Supplementary Note: Sequential mutation of a nanobody against a nucleotidyl transferase domain protein

The target was a polymerase nucleotidyl transferase domain-containing protein from Alphaproteobacteria; the sequence used may be one domain of it.
Target sequence: MAETATSDLLEKVLDTLRRSQSDLRREGIVHAAVFGSVARRQERPDSDIDLLVDVDQQASTIDLLDIIRLERLLSRELGRPVELTVRDRLKPAFRAGVEREAVRAY
Starting nanobody sequence: QVQLQESGGGLVQPGGSLRLSCAASGSISSSNDVGWYRQAPGKQREPVAISLGDGSTFYAEPVKGRFTISRDNAQNKVYLQMNSLKPEDTAVYYCWLNLGPLIGESWGQGTQVTVSS

Predicted starting complex, target first:
Amino acid sequence: MAETATSDLLEKVLDTLRRSQSDLRREGIVHAAVFGSVARRQERPDSDIDLLVDVDQQASTIDLLDIIRLERLLSRELGRPVELTVRDRLKPAFRAGVEREAVRAY
Amino acid sequence: QVQLQESGGGLVQPGGSLRLSCAASGSISSSNDVGWYRQAPGKQREPVAISLGDGSTFYAEPVKGRFTISRDNAQNKVYLQMNSLKPEDTAVYYCWLNLGPLIGESWGQGTQVTVSS
């Protein structure tokens, strides 16, 4: 409790995504949300930040390397590892659970 | 601000090789990720290769086995060795560098690579 007095990681992540919305949309990321332990406010100090994204399938040529680059940029901005998960790549069995807990930034 | 300058582009026949160089005006270290993108006329910029600070490398599918990214942190340089070049590799090649938090990234001015018989 003492070390978490200033740490609202979920709000920091949401704020970062909202401020970066124009740049992320330019990369083809049309929606972004937080899921996983950060969305539940149950993260540990070593937890990754899990992001659920929608990609514009018609206009986007987003490559795995684009995802890696964006994960690395966001990881540096947020101070911990970021994992980007494309919604359409989720297996159906997991999608409903992820969507239920997801907190939308945009 | 770190500035990046590419060199080594040019005209080459199919099957040939080129080595691109990228000089950074500041220090490159294991805390930086570096990479190469390319853009052909009328197309979106697309990734070519990434070298993460921890030494991991990743390549776009069209260039796997033909291109090799490397870095020389002591000289603040990033390289792209391009072998078995094809006409579809024709593009302006851009170097990029992932700077620390809040700065995001830097991109070079680009160097033209033309593969034509």
């Amino acid at each position: 409790m003492a070390e978490t007095a200033t740490s609202d990681l979920l709000e920091k992540v949401l704020d970062t995504l909202r401020r970066s919305q124009s740049d992320l949309r330019r990369e083809g990321i049309v929606h972004a949300a937080v899921f996983g332990s950060v969305a539940r406010r149950q993260e540990r100090p070593d937890s990754d930040i899990d992001l659920l994204v929608d990609v514009d399938q018609q206009a986007s040529t987003i490559d795995l390397l684009d995802i890696i680059r964006l994960e690395r940029l966001l990881s540096r901005e947020l101070g911990r590892p970021v994992e980007l998960t494309v919604r359409d790549r989720l297996k159906p069995a997991f999608r409903a659970g992820v969507e239920r807990e997801a907190v939308r930034a945009y | 601000q770190v500035q990046l300058q590419e060199s080594g582009g040019g005209l080459v026949q199919p099957g040939g090789s080129l080595r691109l160089s990228c000089a950074a005006s500041g220090s490159i270290s294991s805390s930086n990720d570096v990479g190469w993108y390319r853009q052909a006329p009328g197309k979106q910029r697309e990734p070519v290769a990434i070298s993460l600070g921890d030494g991991s490398t990743f390549y776009a599918e069209p260039v796997k086995g033909r291109f090799t990214i490397s870095r020389d942190n002591a000289q603040n340089k990033v390289y792209l060795q391009m072998n078995s070049l094809k006409p579809e590799d024709t593009a302006v090649y851009y170097c990029w560098l992932n700077l620390g938090p809040l700065i995001g990234e830097s991109w070079g001015q680009g160097t033209q690579v033309t593969v034509s018989s």

Residues were numbered sequentially along each chain as shown. The structures and binding outcomes described here were all computed; none was measured in the laboratory.

The modelled site lay mainly on helical residues of the target, from Leu65 to Glu77, with Asp63 contributing from a loop. It combined greasy side chains (Leu65, Ile68, Leu73) with a strongly basic set (Arg69, Arg72, Arg76). In the starting nanobody, Ile50 and Phe58 of CDR2 packed against the target's Leu65 and Ile68, and Leu52 lay against its Arg72. Asp33 of CDR1 formed a salt bridge with the target's Arg72, and Glu105 of CDR3 formed one with its Arg69. Framework Tyr37 hydrogen-bonded to the target's Asp66 and Arg69. Asn98 and Pro101 of CDR3 covered the far end, around the target's Leu73, Arg76 and Glu77. This nanobody was the first template; each candidate was compared with the template of the moment and replaced it only if predicted to bind better.

1. Candidate 1 carried N32D + G104Q. In this binder, the pair was predicted to reduce binding by a large margin, and the template was retained. Asn32, in CDR1, had made only slight contact with the target's Arg76, and Gly104, in CDR3, had only grazed its Leu73. With both mutations the model no longer settled on a credible bound arrangement. An acidic residue near an arginine might have been expected to help, so the earlier contacts did not explain the loss, nor did they show which mutation was responsible.

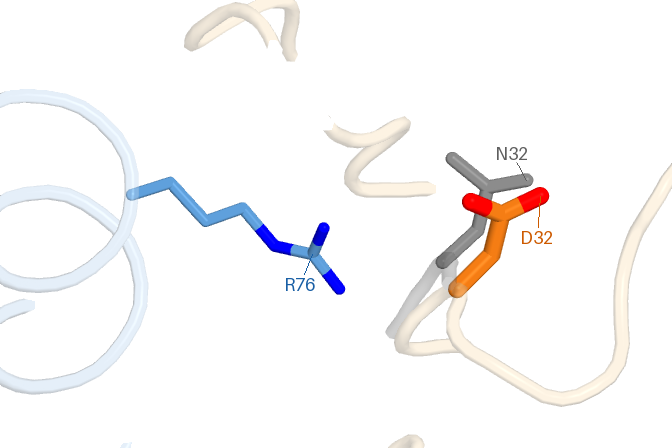
Close-up of N32D, with the old side chain in gray, the new one in orange and the target's Arg76 in blue. The close-ups each come from a single predicted structure, whose polar contacts are dashed; the discussion ignores those that don't recur across predictions.

2. Candidate 2 carried Y59E + P101T. The binder with these mutations was predicted to underperform the template, which stayed in place. Tyr59 of CDR2 had touched the target's Leu65 lightly, and Glu59 did the same. At position 101, proline had packed on the target's Arg76 and Glu77, whereas threonine made only marginal contact with Leu73 and Glu77. Elsewhere, Leu102 gained packing on the target's Leu73, but Ile50 lost its contact with Ile68 and Asn98 lost its contact with Arg76. The overall loss of packing probably outweighed the gain, though the two mutations could not be separated.

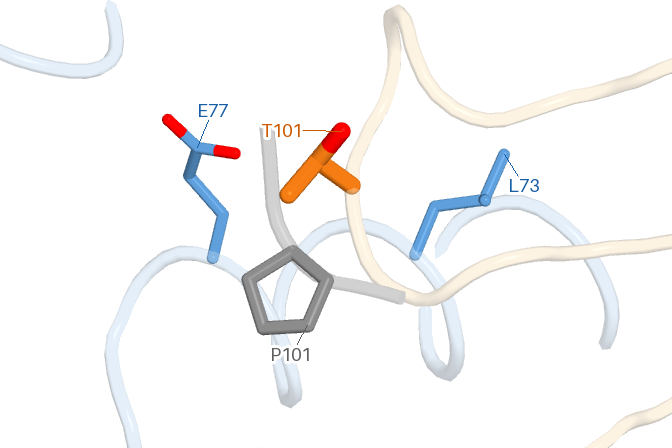
Close-up of P101T near the target's Leu73 and Glu77, with the old binder laid onto the new pose.

3. Candidate 3 carried N98I + L102P, both in CDR3. Swapping them in was predicted to leave a stronger binder of the target, and this candidate became the template. Asn98 had packed on the target's Leu73 and Arg76; Ile98 kept both contacts and added Arg72. A greasy side chain probably suited Leu73 and the carbon-rich stretches of the arginines better than a polar amide did. Residue 102 had no steady contact with the target before or after, so any contribution from Pro102 was not visible in the contacts and could not be excluded.

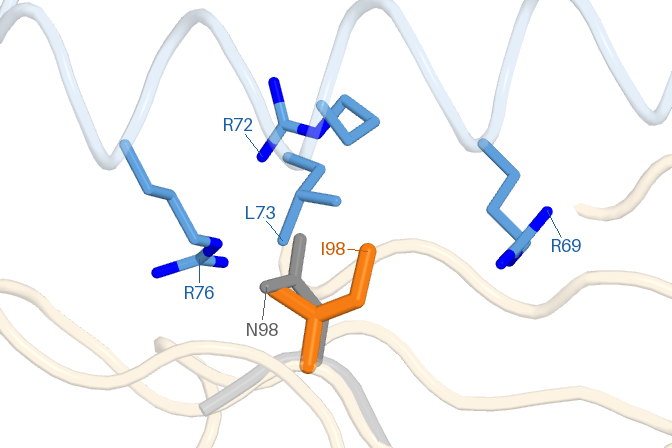
Close-up of N98I with the target's Arg69, Arg72, Leu73 and Arg76.

4. Candidate 4 carried D33Y + Y59F. According to the prediction, this variant bound the target far worse than the template, which was kept. In the template, Asp33 packed on the target's Arg72 and formed salt bridges with both Arg72 and Arg76, while Tyr59 made slight contact with Leu65. The variant gave no trustworthy bound structure. Tyrosine has no negative charge to set against two arginines, which probably contributed to the loss; the effect of Y59F was not isolated.

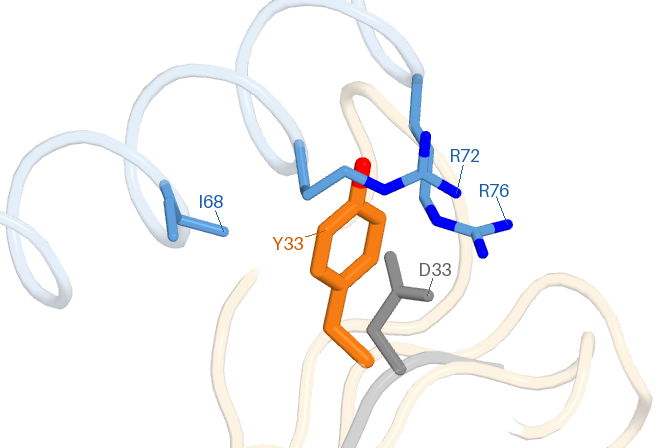
Close-up of D33Y near the target's Ile68, Arg72 and Arg76, with the variant laid onto the earlier design's pose.

5. Candidate 5 carried L52R + G104D. Once these were made, the binder was predicted to grip the target much more loosely than the template did, and the template did not change. Leu52 of CDR2 had packed on the target's Arg72. Arg52 instead packed on Ile68 and formed a salt bridge with Glu71, in a different overall pose. Asp104 lost the slight contact that Gly104 had made with Leu73. Placing a positive charge where the template's leucine met an arginine was probably unfavorable, and the new salt bridge did not make up for the change.

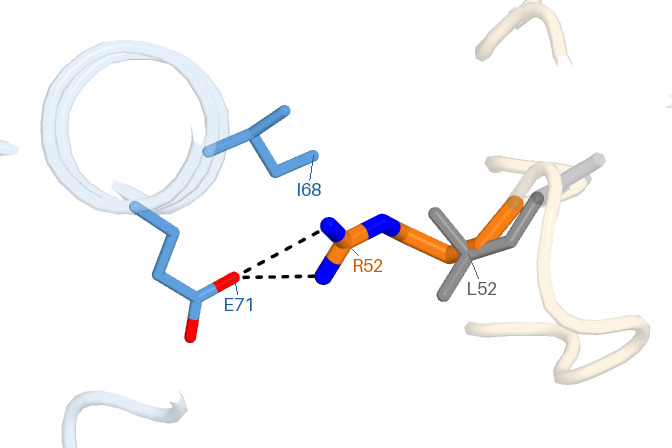
Close-up of L52R with the target's Ile68 and Glu71, with the old binder laid onto the new pose.

6. Candidate 6 carried F58L + I98Y. Owing to this pair, the complex was predicted to weaken severely, so the template stood. Phe58 had packed on the target's Leu65 and Ile68, and Ile98 on its Arg72, Leu73 and Arg76. No reliable placement of the variant was obtained. One mutation shrank a side chain in the greasy patch and the other put a larger, more polar one in the CDR3 contact; either change in size may have disturbed the fit.

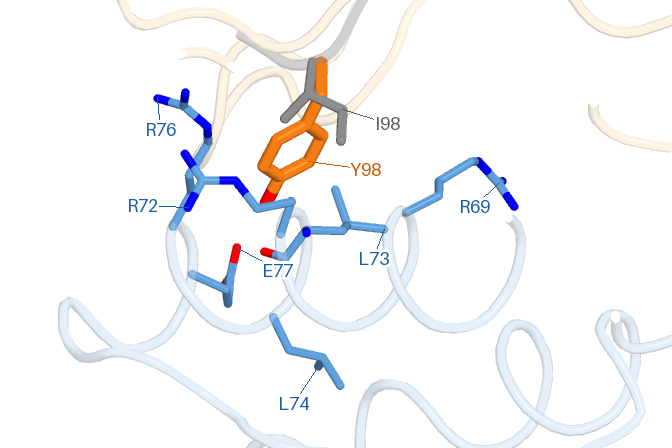
Close-up of I98Y near the target's Arg69, Arg72, Leu73, Leu74, Arg76 and Glu77, with the variant laid onto the earlier design's pose.

7. Candidate 7 carried D33W + I50Y. In this binder, the two mutations were predicted to reduce binding greatly, and the template was retained. Asp33 had held the target's Arg72 and Arg76 through salt bridges, and Ile50 had packed on its Leu65 and Ile68. The modelled complex lost its well-defined arrangement. Tryptophan, like the tyrosine tried earlier at position 33, cannot supply the acid's charge, a likely part of the problem; the larger aromatic at position 50 may also have mattered.

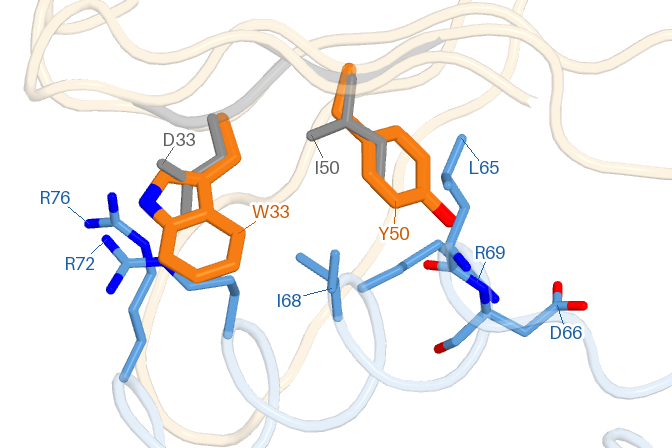
Close-up of D33W and I50Y near the target's Leu65, Asp66, Ile68, Arg69, Arg72 and Arg76, with the variant laid onto the earlier design's pose.

8. Candidate 8 carried S31L + G100T. The binder with these mutations was predicted to match the template, which was not replaced. Residue 31, in CDR1, contacted the target's Arg76 through a hydrogen bond from its own backbone, and this bond persisted with leucine. Residue 100, in CDR3, touched Arg76 only slightly as either glycine or threonine. Because the backbone made the contact at position 31, the change of side chain there probably had little to disrupt.

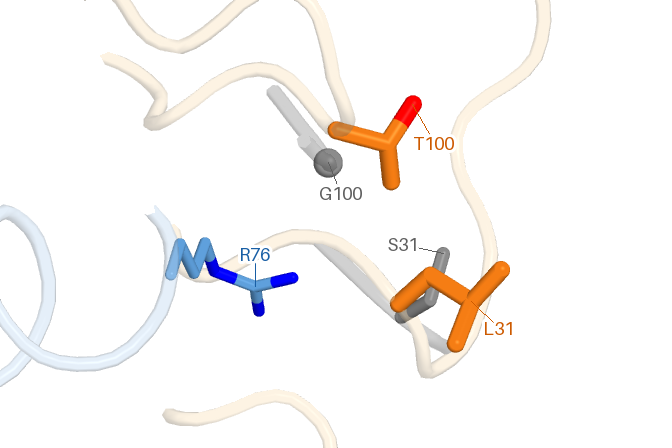
Close-up of S31L and G100T with the target's Arg76.

9. Candidate 9 carried S31L + L99F + I103G. Swapping in all three was predicted to leave a stronger binder of the target, and this candidate became the new template. Leu31 again kept the backbone hydrogen bond to the target's Arg76, and Phe99 touched Arg76 as slightly as Leu99 had. Gly103 gained faint contact with Arg76 and Glu77, where isoleucine had none that lasted, and framework Gln44 now packed on the target's Ser60. S31L had given no gain alongside G100T, so L99F, I103G or the combination may have mattered more, but these small contact changes did not settle the question.

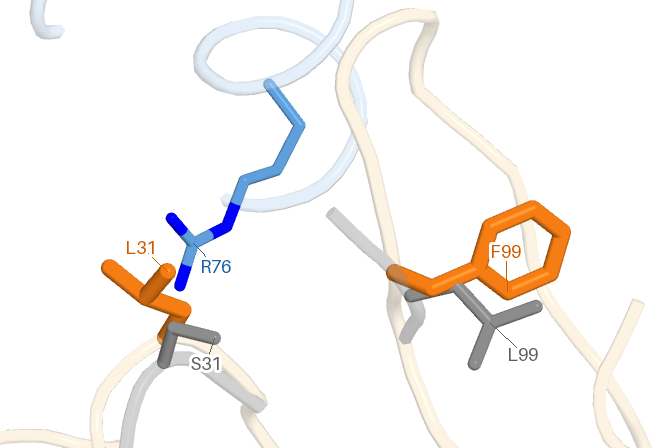
Close-up of S31L and L99F with the target's Arg76.

10. Candidate 10 carried I50A + F58W. According to the prediction, this variant bound the target far worse than the template, which remained in use. Ile50 and Phe58 together packed on the target's Leu65 and Ile68. With both replaced, no dependable bound model emerged. Alanine offered much less greasy surface and tryptophan more bulk, so the pair probably no longer matched the patch, although neither change was tested alone.

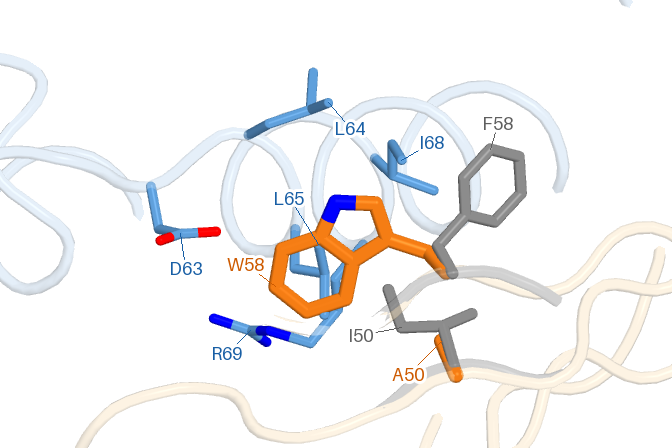
Close-up of F58W and I50A near the target's Asp63, Leu64, Leu65, Ile68 and Arg69, with the variant laid onto the earlier design's pose.

11. Candidate 11 carried L52I + Y59R + I98F. Once these were made, the binder was predicted to grip the target much more loosely than the template did, and no replacement followed. Leu52 had packed on the target's Arg72, Tyr59 had brushed Leu65, and Ile98 had packed on Arg72, Leu73 and Arg76. The variant's position on the target could not be modelled with confidence. Phenylalanine kept position 98 greasy but made it larger, so size may have counted there as well as polarity; the other two mutations left this uncertain.

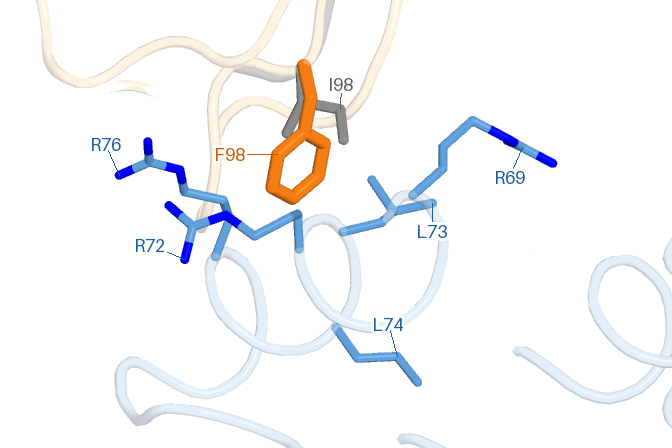
Close-up of I98F near the target's Arg69, Arg72, Leu73, Leu74 and Arg76, with the variant laid onto the earlier design's pose.

12. Candidate 12 carried L31W + D33G + G103E. Owing to these three mutations, the complex was predicted to weaken severely, and the template was unchanged. Leu31 had contributed its backbone hydrogen bond to the target's Arg76, Asp33 its salt bridges to Arg72 and Arg76, and Gly103 faint contact with Arg76 and Glu77. None of these could be placed reliably in the variant. Glycine removed the acidic side chain at position 33 altogether, a probable contributor, but the new tryptophan and glutamate could not be ruled out.

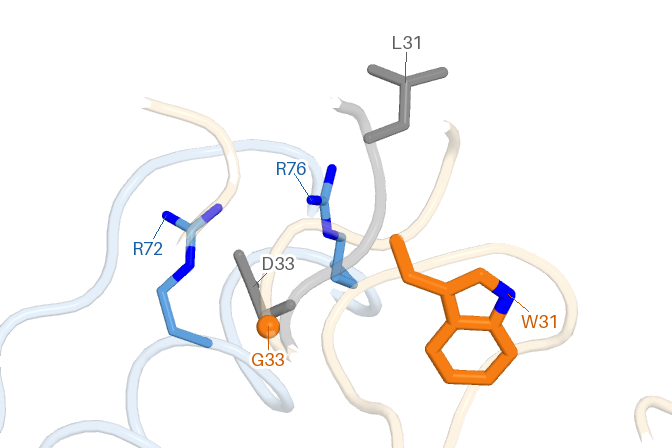
Close-up of D33G and L31W near the target's Arg72 and Arg76, with the variant laid onto the earlier design's pose.

13. Candidate 13 carried I50P + F58I. In this binder, the pair was predicted to reduce binding by a large margin, and the template was kept. Both positions had packed on the target's Leu65 and Ile68, and the variant yielded no convincing complex. Both replacements were nonpolar, so greasiness alone was evidently not sufficient; the altered size and shape of the side chains probably spoiled the packing.

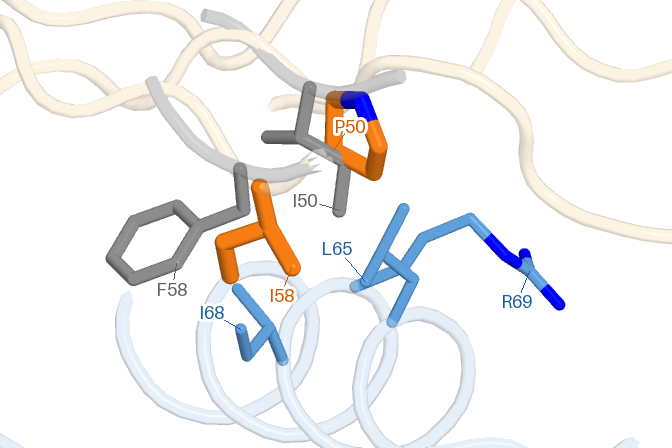
Close-up of I50P and F58I near the target's Leu65, Ile68 and Arg69, with the variant laid onto the earlier design's pose.

14. Candidate 14 carried L31S + F58V + P101R. The binder with these mutations was predicted to underperform the template, which held its place. Ser31 preserved the backbone hydrogen bond to the target's Arg76, and Val58 still packed on Leu65 and Ile68. Pro101 had touched Arg76 lightly, whereas the side chain of Arg101 hydrogen-bonded to that residue's backbone. The added hydrogen bond did not bring a net gain, possibly because it came with a second positive charge beside Arg76, or because valine filled less space than phenylalanine.

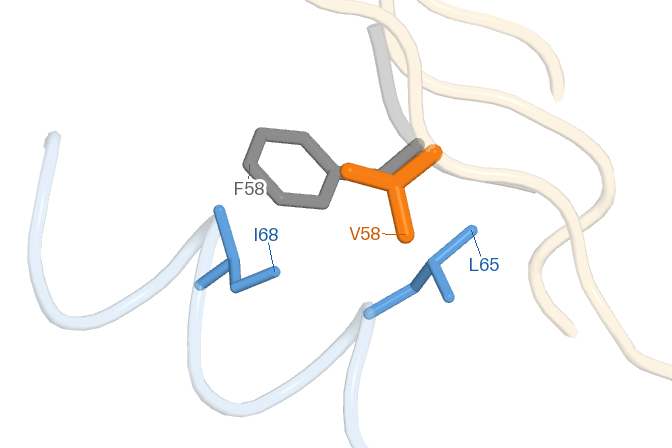
Close-up of F58V with the target's Leu65 and Ile68.

15. Candidate 15 carried L52Y + F58W + P102R. Swapping in all three was predicted to leave a much weaker binder of the target, and the template was retained. Leu52 had packed on the target's Arg72 and Phe58 on its Leu65 and Ile68, while Pro102 had no lasting contact. The modelled binding arrangement was lost. Two larger aromatic side chains in CDR2 probably crowded a surface that had accommodated leucine and phenylalanine, though P102R may have added to the effect.

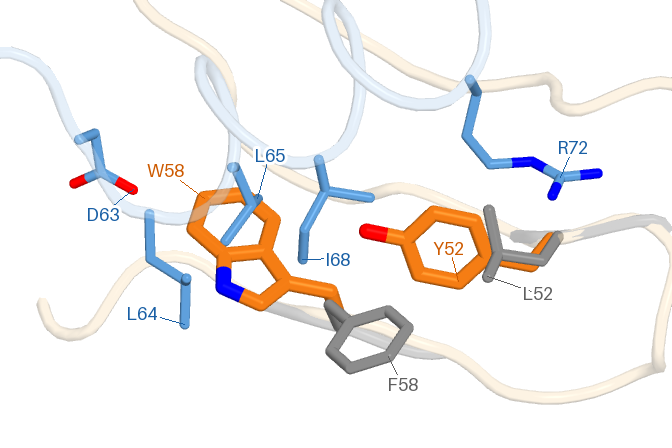
Close-up of L52Y and F58W near the target's Asp63, Leu64, Leu65, Ile68 and Arg72, with the variant laid onto the earlier design's pose.

16. Candidate 16 carried I50P + L52M. According to the prediction, this variant bound the target far worse than the template, which was not replaced. Ile50 had packed on the target's Leu65 and Ile68, and Leu52 on its Arg72; neither contact could be modelled confidently afterward. Methionine is greasy and close to leucine in size, so the proline may have been the more disruptive change, but the pair did not establish this.

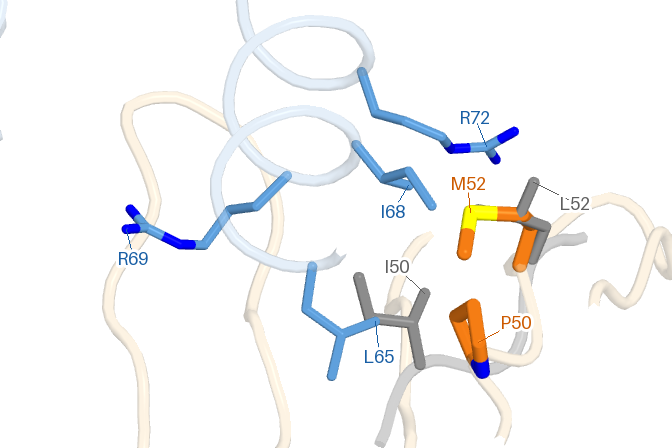
Close-up of I50P and L52M with the target's Leu65, Ile68, Arg69 and Arg72.

The best design overall was therefore candidate 9, which differed from the starting nanobody by S31L + N98I + L99F + L102P + I103G and was predicted to bind far better than it.
Final nanobody sequence: QVQLQESGGGLVQPGGSLRLSCAASGSISSLNDVGWYRQAPGKQREPVAISLGDGSTFYAEPVKGRFTISRDNAQNKVYLQMNSLKPEDTAVYYCWLIFGPPGGESWGQGTQVTVSS

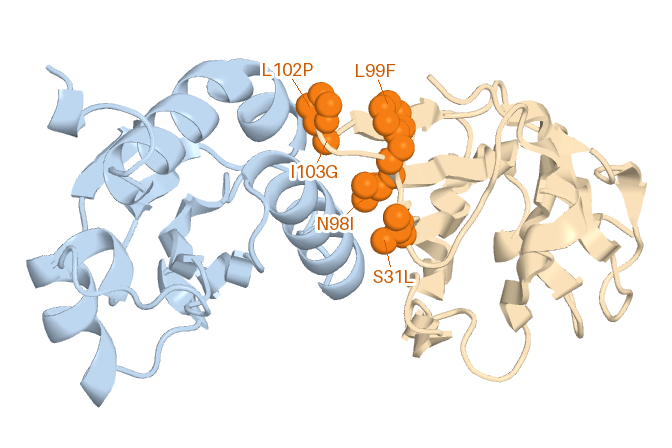
The whole final complex, with the target in pale blue, the binder in pale orange and the side chains that differ from the start as orange spheres.

Taken together, the predictions favored a binder that met this target with a compact greasy patch flanked by acidic residues. In CDR2, Ile50 and Phe58 covered the target's Leu65 and Ile68, and Leu52 lay on its Arg72. Every replacement tried at these three positions, whether smaller, larger or charged, came with a predicted loss, but always alongside other mutations, so these residues are best kept without assuming that each is indispensable.

The target's arginines called for negative charge. Asp33 faced Arg72 and Arg76, and each variant lacking it was predicted to be far weaker, again in combination with other changes. Glu105 paired with Arg69 and was never varied; it is a reasonable residue to preserve, not a tested requirement. At position 98, the predictions favored a mid-sized greasy side chain: isoleucine accompanied a gain over asparagine, while variants with tyrosine or phenylalanine fared much worse.

Position 31 appeared tolerant of serine or leucine, since its contact came from the backbone. Pro101 is better left alone, as variants with threonine or arginine were both predicted to be weaker. The main things to avoid were loss of the acid at position 33, added positive charge beside the target's arginines, and marked changes of size in the CDR2 patch.